Biochemist: A tryptophan stands out on one helix of our target, a bacterial DUF4254 domain-containing protein, and a 63-residue minibinder is meant to cover the surface around it.

The target sequence is: MAQMLTTETLGALIDKLAIVDLKLWHCQELLFGRADVPPSERQELEAKNTSLLSQRAHLIETIDRWIAQAIEDPSALVITSPQNKLYGRFRTDVEL

The starting binder is: SNSSLSSEQKKLLEEMKEDLERNIAKLEELKKKNSNPEEREQIEELIERLKDLVKKIQARLDS

What kind of evidence do we have?

Structural biologist: Every structure and binding outcome here comes from computation, and none from measurement. Each design is compared with the parent sequence, meaning the best one so far.

Biochemist: The binder's Arg60 lies against that tryptophan, Trp25, and forms a salt bridge with target Glu29. Quick check on R60F: gain, loss, or wash?

Structural biologist: A predicted loss, with no reliable placement of the binder. Phenylalanine cannot pair with the glutamate, which may be the cost.

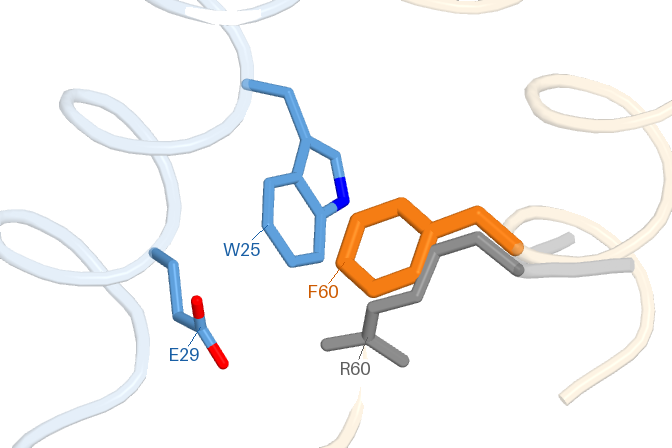
The R60F swap is shown with the old side chain gray, the new one orange, and target Trp25 and Glu29 blue. In every panel, a dashed line is a polar contact in that particular model; the text counts only contacts that most of the models share.

Biochemist: Binder Glu45 has no steady contact with the target. Should E45L bind worse than the parent sequence?

Structural biologist: Yes, it is predicted to bind worse. Its placement is uncertain, and the contacts don't explain the decline.

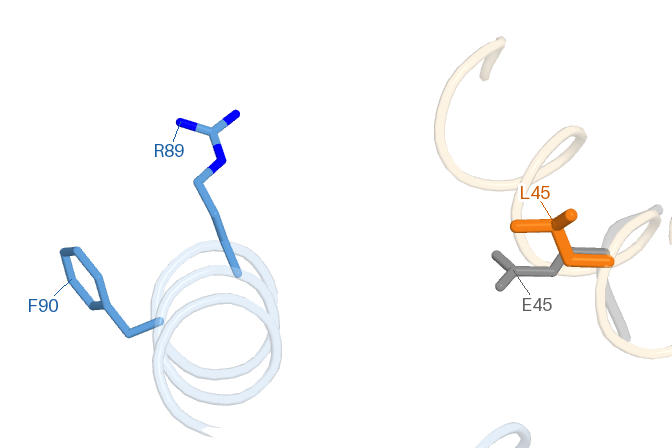
E45L is shown with target Arg89 and Phe90.

Biochemist: Binder Arg22 and Lys26 both pair with target Asp64, and the lysine also touches target Ile67. Which way does binding move with R22Y plus K26I?

Structural biologist: Downward, in the prediction, and no dependable pose emerges. Removing both positive charges beside the aspartate is a plausible cause, though neither swap is isolated.

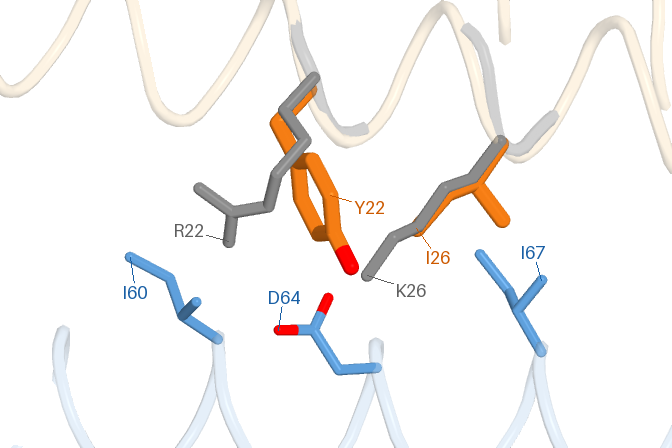
R22Y and K26I are laid onto the earlier design's pose beside target Ile60, Asp64 and Ile67.

Biochemist: Binder Asp19 pairs with target Arg56 and touches target Ile60. Binder Asn23 grazes the target's Leu17, Ile63 and Asp64, while binder Arg60 meets the target's Trp25 and Glu29. Is a design with D19E, N23S and R60K worth pursuing?

Structural biologist: No, it is expected to bind worse, and its contacts can't be trusted. The charges are preserved, so side-chain length or shape may matter at one or more of these positions.

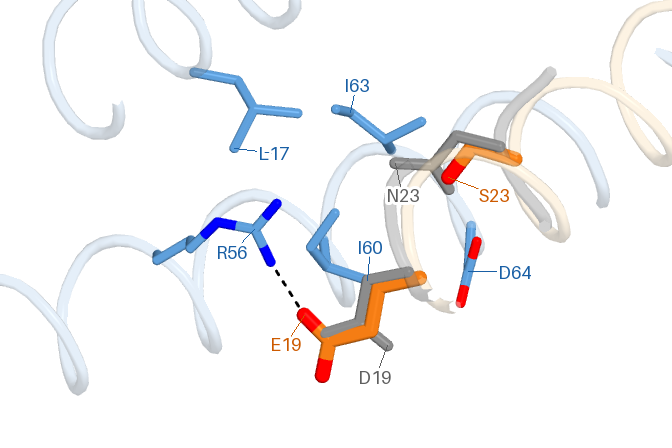
D19E and N23S are shown with target Leu17, Arg56, Ile60, Ile63 and Asp64.

Biochemist: Leu50, on the binder's second helix, rests against target Ile14. Does L50Y tend to improve or spoil binding?

Structural biologist: It tends to spoil predicted binding, leaving no convincing arrangement of the complex. Tyrosine may be too bulky or polar for this aliphatic contact.

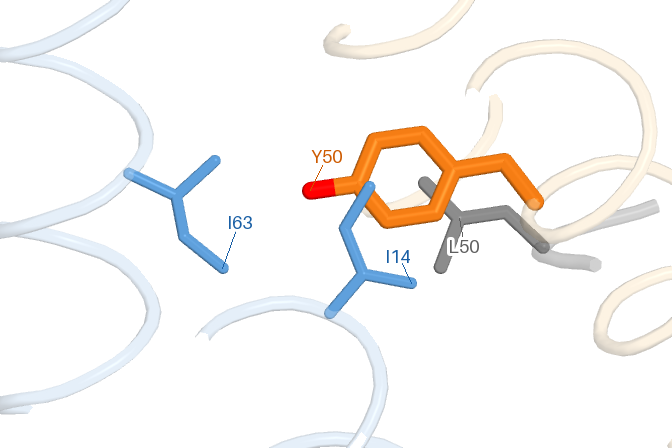
L50Y is shown with target Ile14 and Ile63.

Biochemist: Lys33, at the end of the binder's first helix, leans on target Ile71. Is K33W a gain, a loss, or a wash?

Structural biologist: A computed loss, again without a trustworthy pose. A rigid ring may fit poorly where a flexible chain lies comfortably.

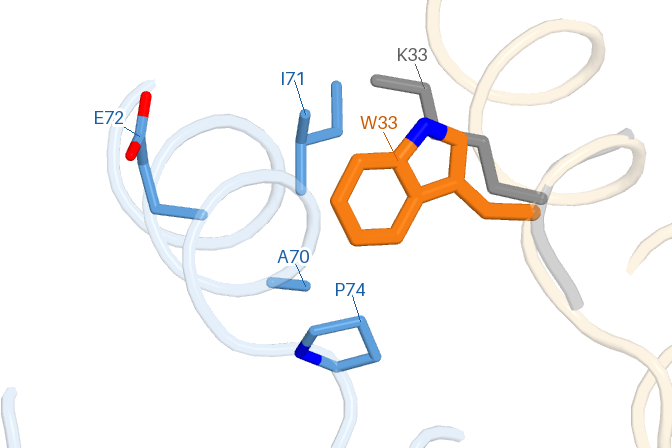
K33W is laid onto the earlier design's pose near target Ala70, Ile71, Glu72 and Pro74.

Biochemist: D19N and K26M remove the binder's salt bridges to target Arg56 and Asp64, at positions that also touch target Ile60 and Ile67. Should this design bind worse than the parent sequence?

Structural biologist: No, it is predicted to bind better, and both swaps carry forward. Binder Asn19 keeps target Ile60, and binder Met26 lies along target Asp64 and Ile67. The pose shifts, bringing binder Leu5 and Gln9 onto target Trp25 and taking binder Met16 off target Arg56. Neutral side chains may suit this partly hydrophobic stretch, but the credit belongs to the pair.

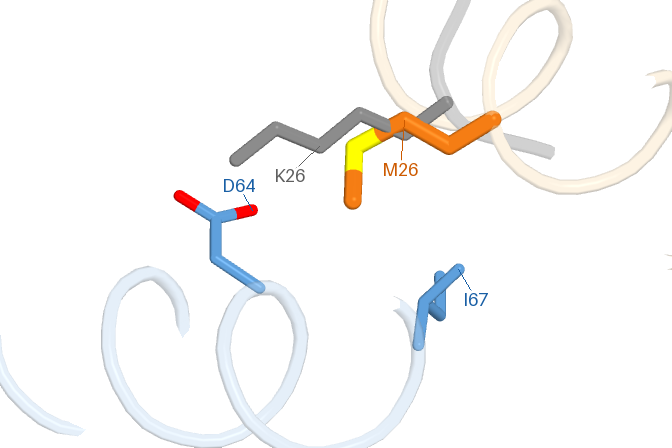
K26M is shown with target Asp64 and Ile67.

Biochemist: Gln42, on the binder's second helix, now touches target Thr80 and Asn84. In which direction does Q42D move binding?

Structural biologist: Neither, by the prediction, so the parent sequence stays. The aspartate only brushes target Lys85 and Tyr87, while binder Glu38 pairs with that lysine. The gains and losses may cancel.

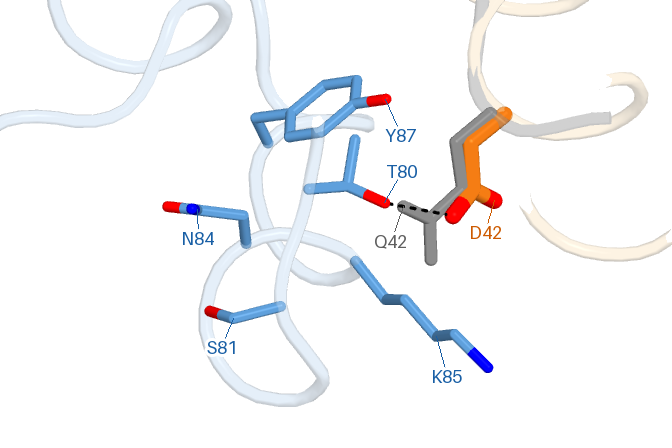
Q42D is shown with target Thr80, Ser81, Asn84, Lys85 and Tyr87.

Biochemist: Binder Leu12 sits against the target's Leu24, Trp25 and Gln28, and binder Leu50 against target Ile14. Is L12I with L50I worth pursuing?

Structural biologist: No, modelled binding is far worse, with no credible pose. Isoleucine branches closer to the backbone than leucine, which could disturb helix packing at either position.

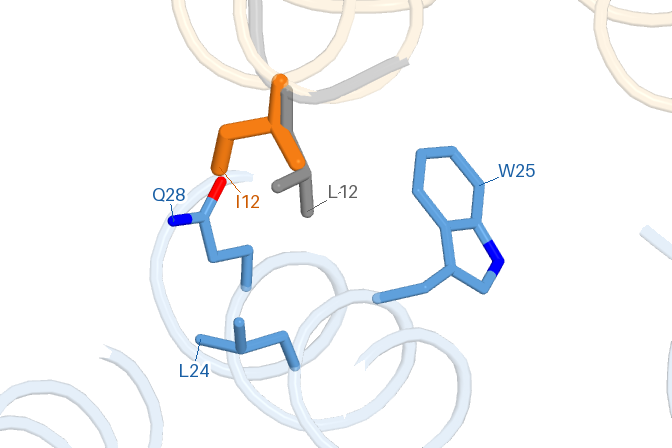
L12I is laid onto the earlier design's pose beside target Leu24, Trp25 and Gln28.

Biochemist: Binder Glu45 still lacks a steady partner, while binder Asp52 pairs with target Arg91. Does E45L with D52S improve or spoil binding?

Structural biologist: It seems to do neither in the prediction, so neither swap is kept. The new side chains make no lasting target contact. That salt bridge may be dispensable, or offset by new contacts such as binder Arg49 with target Thr92.

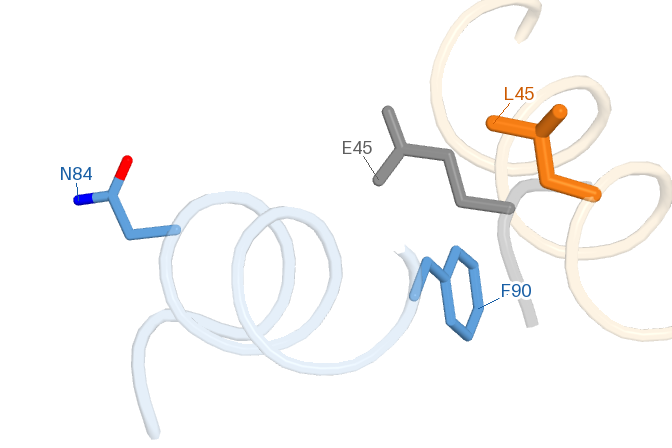
E45L is shown with target Asn84 and Phe90.

Biochemist: Gln9, early in the binder's first helix, rests on target Trp25. Quick check on Q9L: gain, loss, or wash?

Structural biologist: A large predicted gain, and this becomes the parent sequence. The leucine lies against target Glu29. Binder Met16 reaches target Leu24, binder Ile57 regains target Trp25, and binder Arg60 pairs with target Glu29 again, although binder Leu5 and Leu12 leave the tryptophan. A nonpolar, helix-favoring residue probably helps seat both helices here.

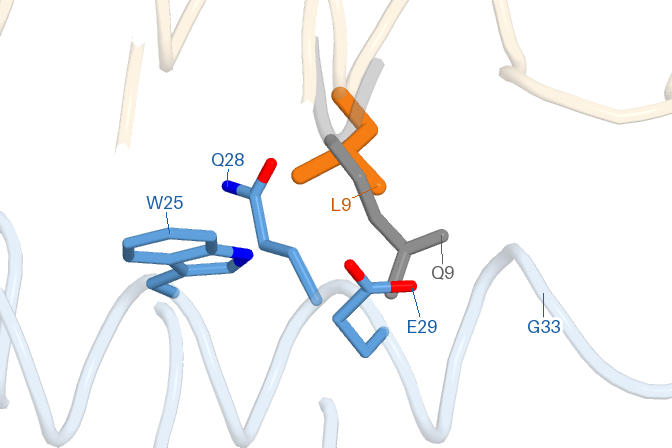
Q9L is shown with target Trp25, Gln28, Glu29 and Gly33.

Biochemist: In this parent sequence, binder Gln42 has no stable target contact. Should Q42D bind worse here?

Structural biologist: No, it is expected to bind about the same, and it isn't kept. The aspartate just grazes target Lys85, probably too lightly for the opposite charges to help.

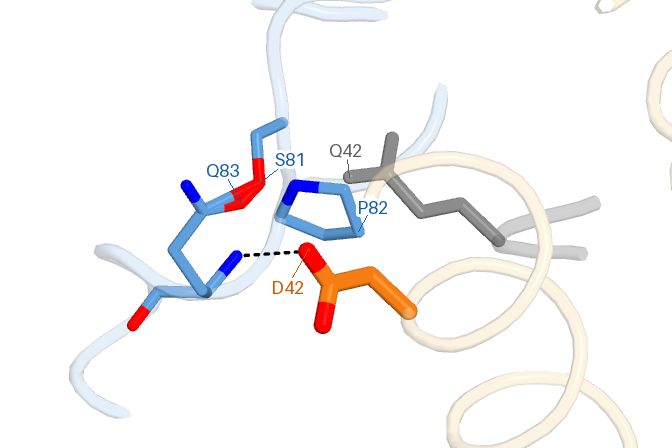
Q42D is shown with target Ser81, Pro82 and Gln83.

Biochemist: Leu30, late in the binder's first helix, lightly touches target Leu10 and Ala70. Which way does L30K move binding?

Structural biologist: Sharply downward, as modelled. The lysine finds no steady partner, and binder Asn19 loses target Ile60. A charge is probably unwelcome on this hydrophobic patch, however light the leucine's contact looks.

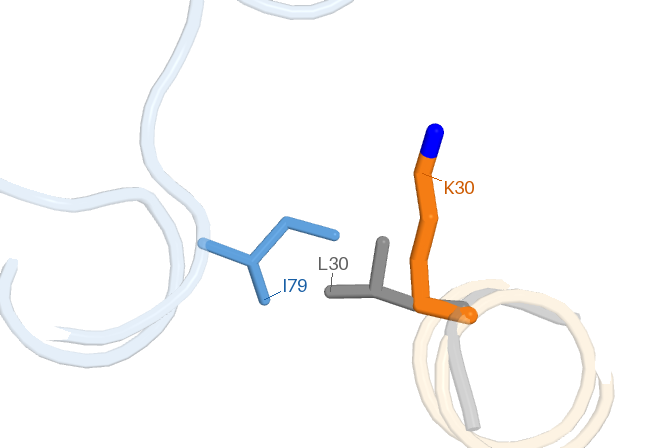
L30K is shown near target Ile79, with the old binder laid onto the new pose.

Biochemist: Binder Leu9 lies against target Glu29. Is L9R worth pursuing?

Structural biologist: No, it is predicted to bind far worse. The arginine spreads across the target's Trp25, Gln28, Glu29 and Phe32, but the binder's Met16, Ile57 and Arg60 lose the contacts they gain with leucine. The long, charged chain may crowd out its neighbors, so touching more of the target need not help.

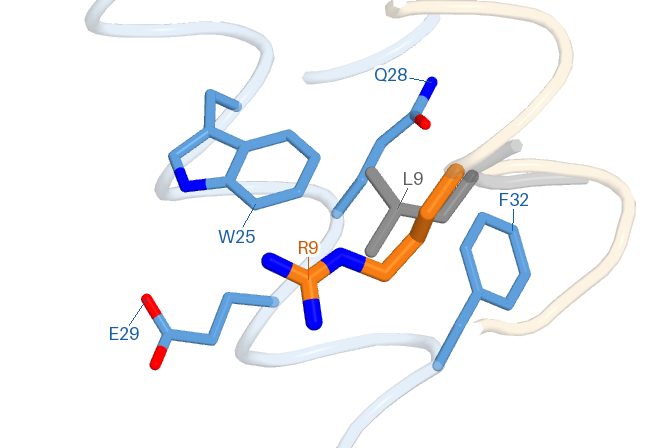
L9R is shown with target Trp25, Gln28, Glu29 and Phe32.

Biochemist: Binder Leu12 now contacts target Leu24 and Gln28. Does L12S tend to improve or spoil binding?

Structural biologist: It tends to improve computed binding, and it carries forward. The serine hydrogen-bonds to target Gln28, while binder Leu53 gains target Ala18 and binder Glu39 gains target Ile79. A small polar side chain may suit the glutamine and let the helices settle.

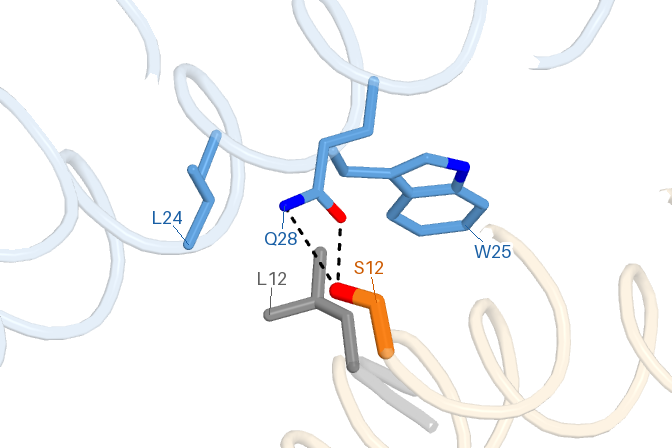
L12S is shown with target Leu24, Trp25 and Gln28.

Biochemist: Arg49, on the binder's second helix, forms a salt bridge with target Asp15. Is R49H a gain, a loss, or a wash?

Structural biologist: A predicted wash, so arginine stays. The histidine rests on target Ala18 instead, perhaps making up for the lost charge pair.

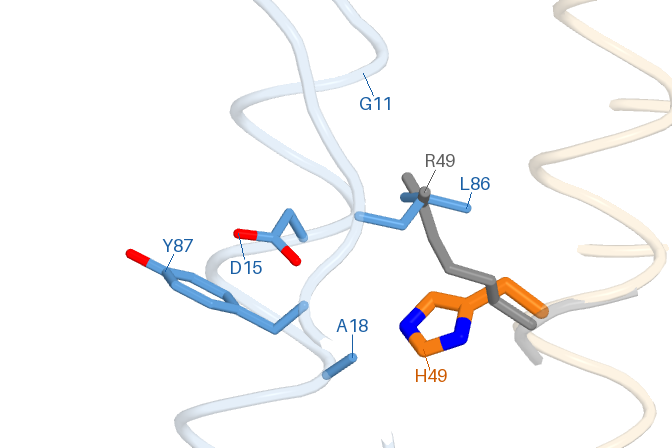
R49H is shown with target Gly11, Asp15, Ala18, Leu86 and Tyr87.

Biochemist: Binder Glu8 touches target Phe32, Asn34 in the binder's loop skims target Leu77 and Ile79, and binder Gln42 now hydrogen-bonds to target Thr80. Should E8P, N34L and Q42D together bind worse than the parent sequence?

Structural biologist: No, the prediction is better binding, and all three are kept. The proline stays on target Phe32, the leucine brushes target Pro74 and Leu77, and the aspartate meets target Tyr87. Proline may suit the start of a helix, and leucine its nonpolar neighbors, but no swap can be singled out. Q42D alone makes little predicted difference in earlier parent sequences.

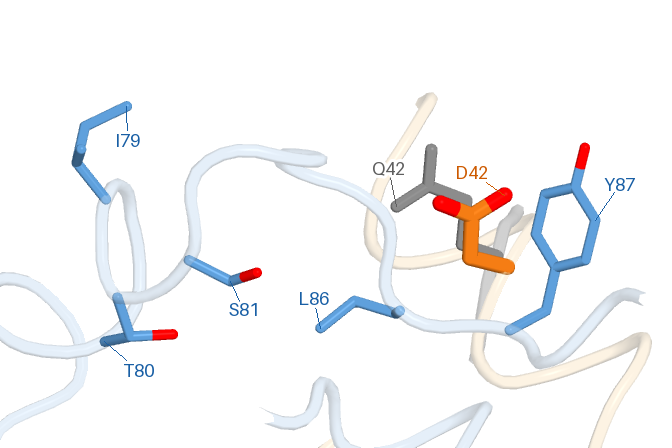
Q42D is shown with target Ile79, Thr80, Ser81, Leu86 and Tyr87.

Biochemist: Binder Leu9 contacts target Gln28 and Glu29, and the binder's own Glu29 touches target Ile71. Which way does binding go with L9R plus E29I?

Structural biologist: Steeply downward, in the prediction. The arginine again spans the target's Trp25, Gln28, Glu29 and Phe32, and the isoleucine keeps target Ile71. The pose shifts, and binder Ser6 loses its hydrogen bond to the backbone of target Phe32. L9R is the likelier cause, given its effect alone.

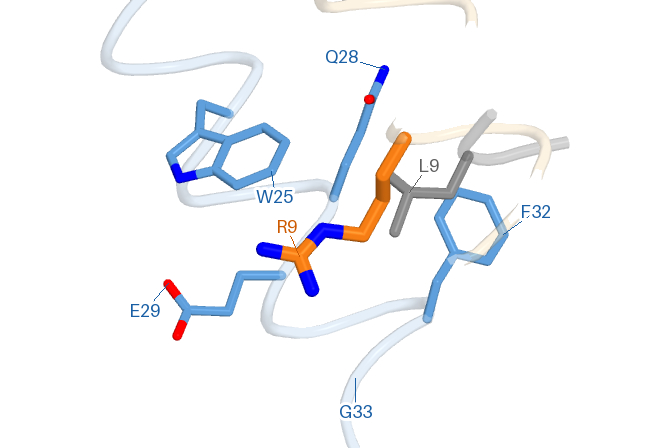
L9R is shown with target Trp25, Gln28, Glu29, Phe32 and Gly33.

Biochemist: Binder Leu30 now sits against target Ala70 and Ile71. Is L30V worth pursuing?

Structural biologist: No, it is expected to bind worse. The valine only skims the target's Ile67, Ala70 and Ile71. Taken with L30K, this suggests the position needs both nonpolar character and leucine's reach.

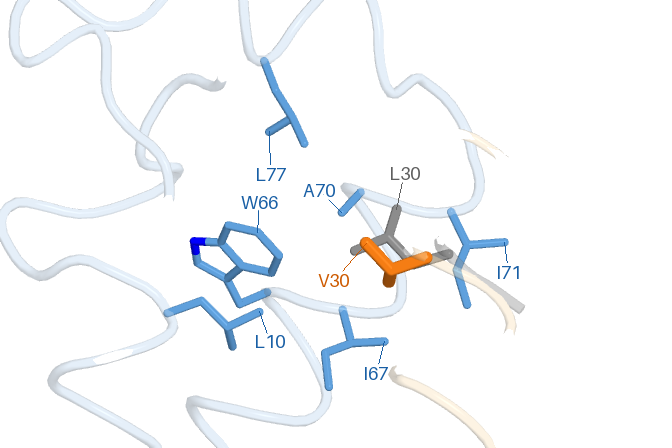
L30V is shown with target Leu10, Trp66, Ile67, Ala70, Ile71 and Leu77.

Biochemist: Which design comes out best overall?

Structural biologist: The one carrying E8P, Q9L, L12S, D19N, K26M, N34L and Q42D. It is predicted to bind far better than the start, and its interface is modelled with confidence.

Its sequence is: SNSSLSSPLKKSLEEMKENLERNIAMLEELKKKLSNPEEREDIEELIERLKDLVKKIQARLDS

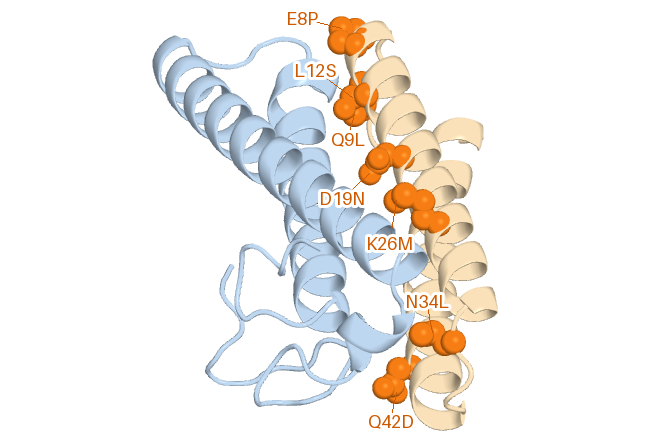
The whole final complex is shown with the target pale blue, the binder pale orange, and side chains that differ from the start as orange spheres.

Biochemist: So what does this target want from a binder?

Structural biologist: The predictions favor surrounding target Trp25 with both helices, through the binder's Leu13, Lys56, Ile57 and Arg60, with the arginine also pairing with target Glu29. Nearby, they favor leucine at binder position 9, the clearest single gain, and a small hydrogen-bonding serine at 12 facing target Gln28.

Farther along, they favor leucine at binder position 30 against target Ala70 and Ile71, and at 50 against target Ile14, which binder Leu46 also covers. The binder's neutral Asn19 and Met26 do well as a pair, with its Arg22 keeping the salt bridge to target Asp64. Binder positions 42 and 49 look more tolerant.

On the binder, the predictions argue against arginine at 9, lysine or the shorter valine at 30, the aromatic replacements at 33, 50 and 60, and isoleucine at 12 and 50 together.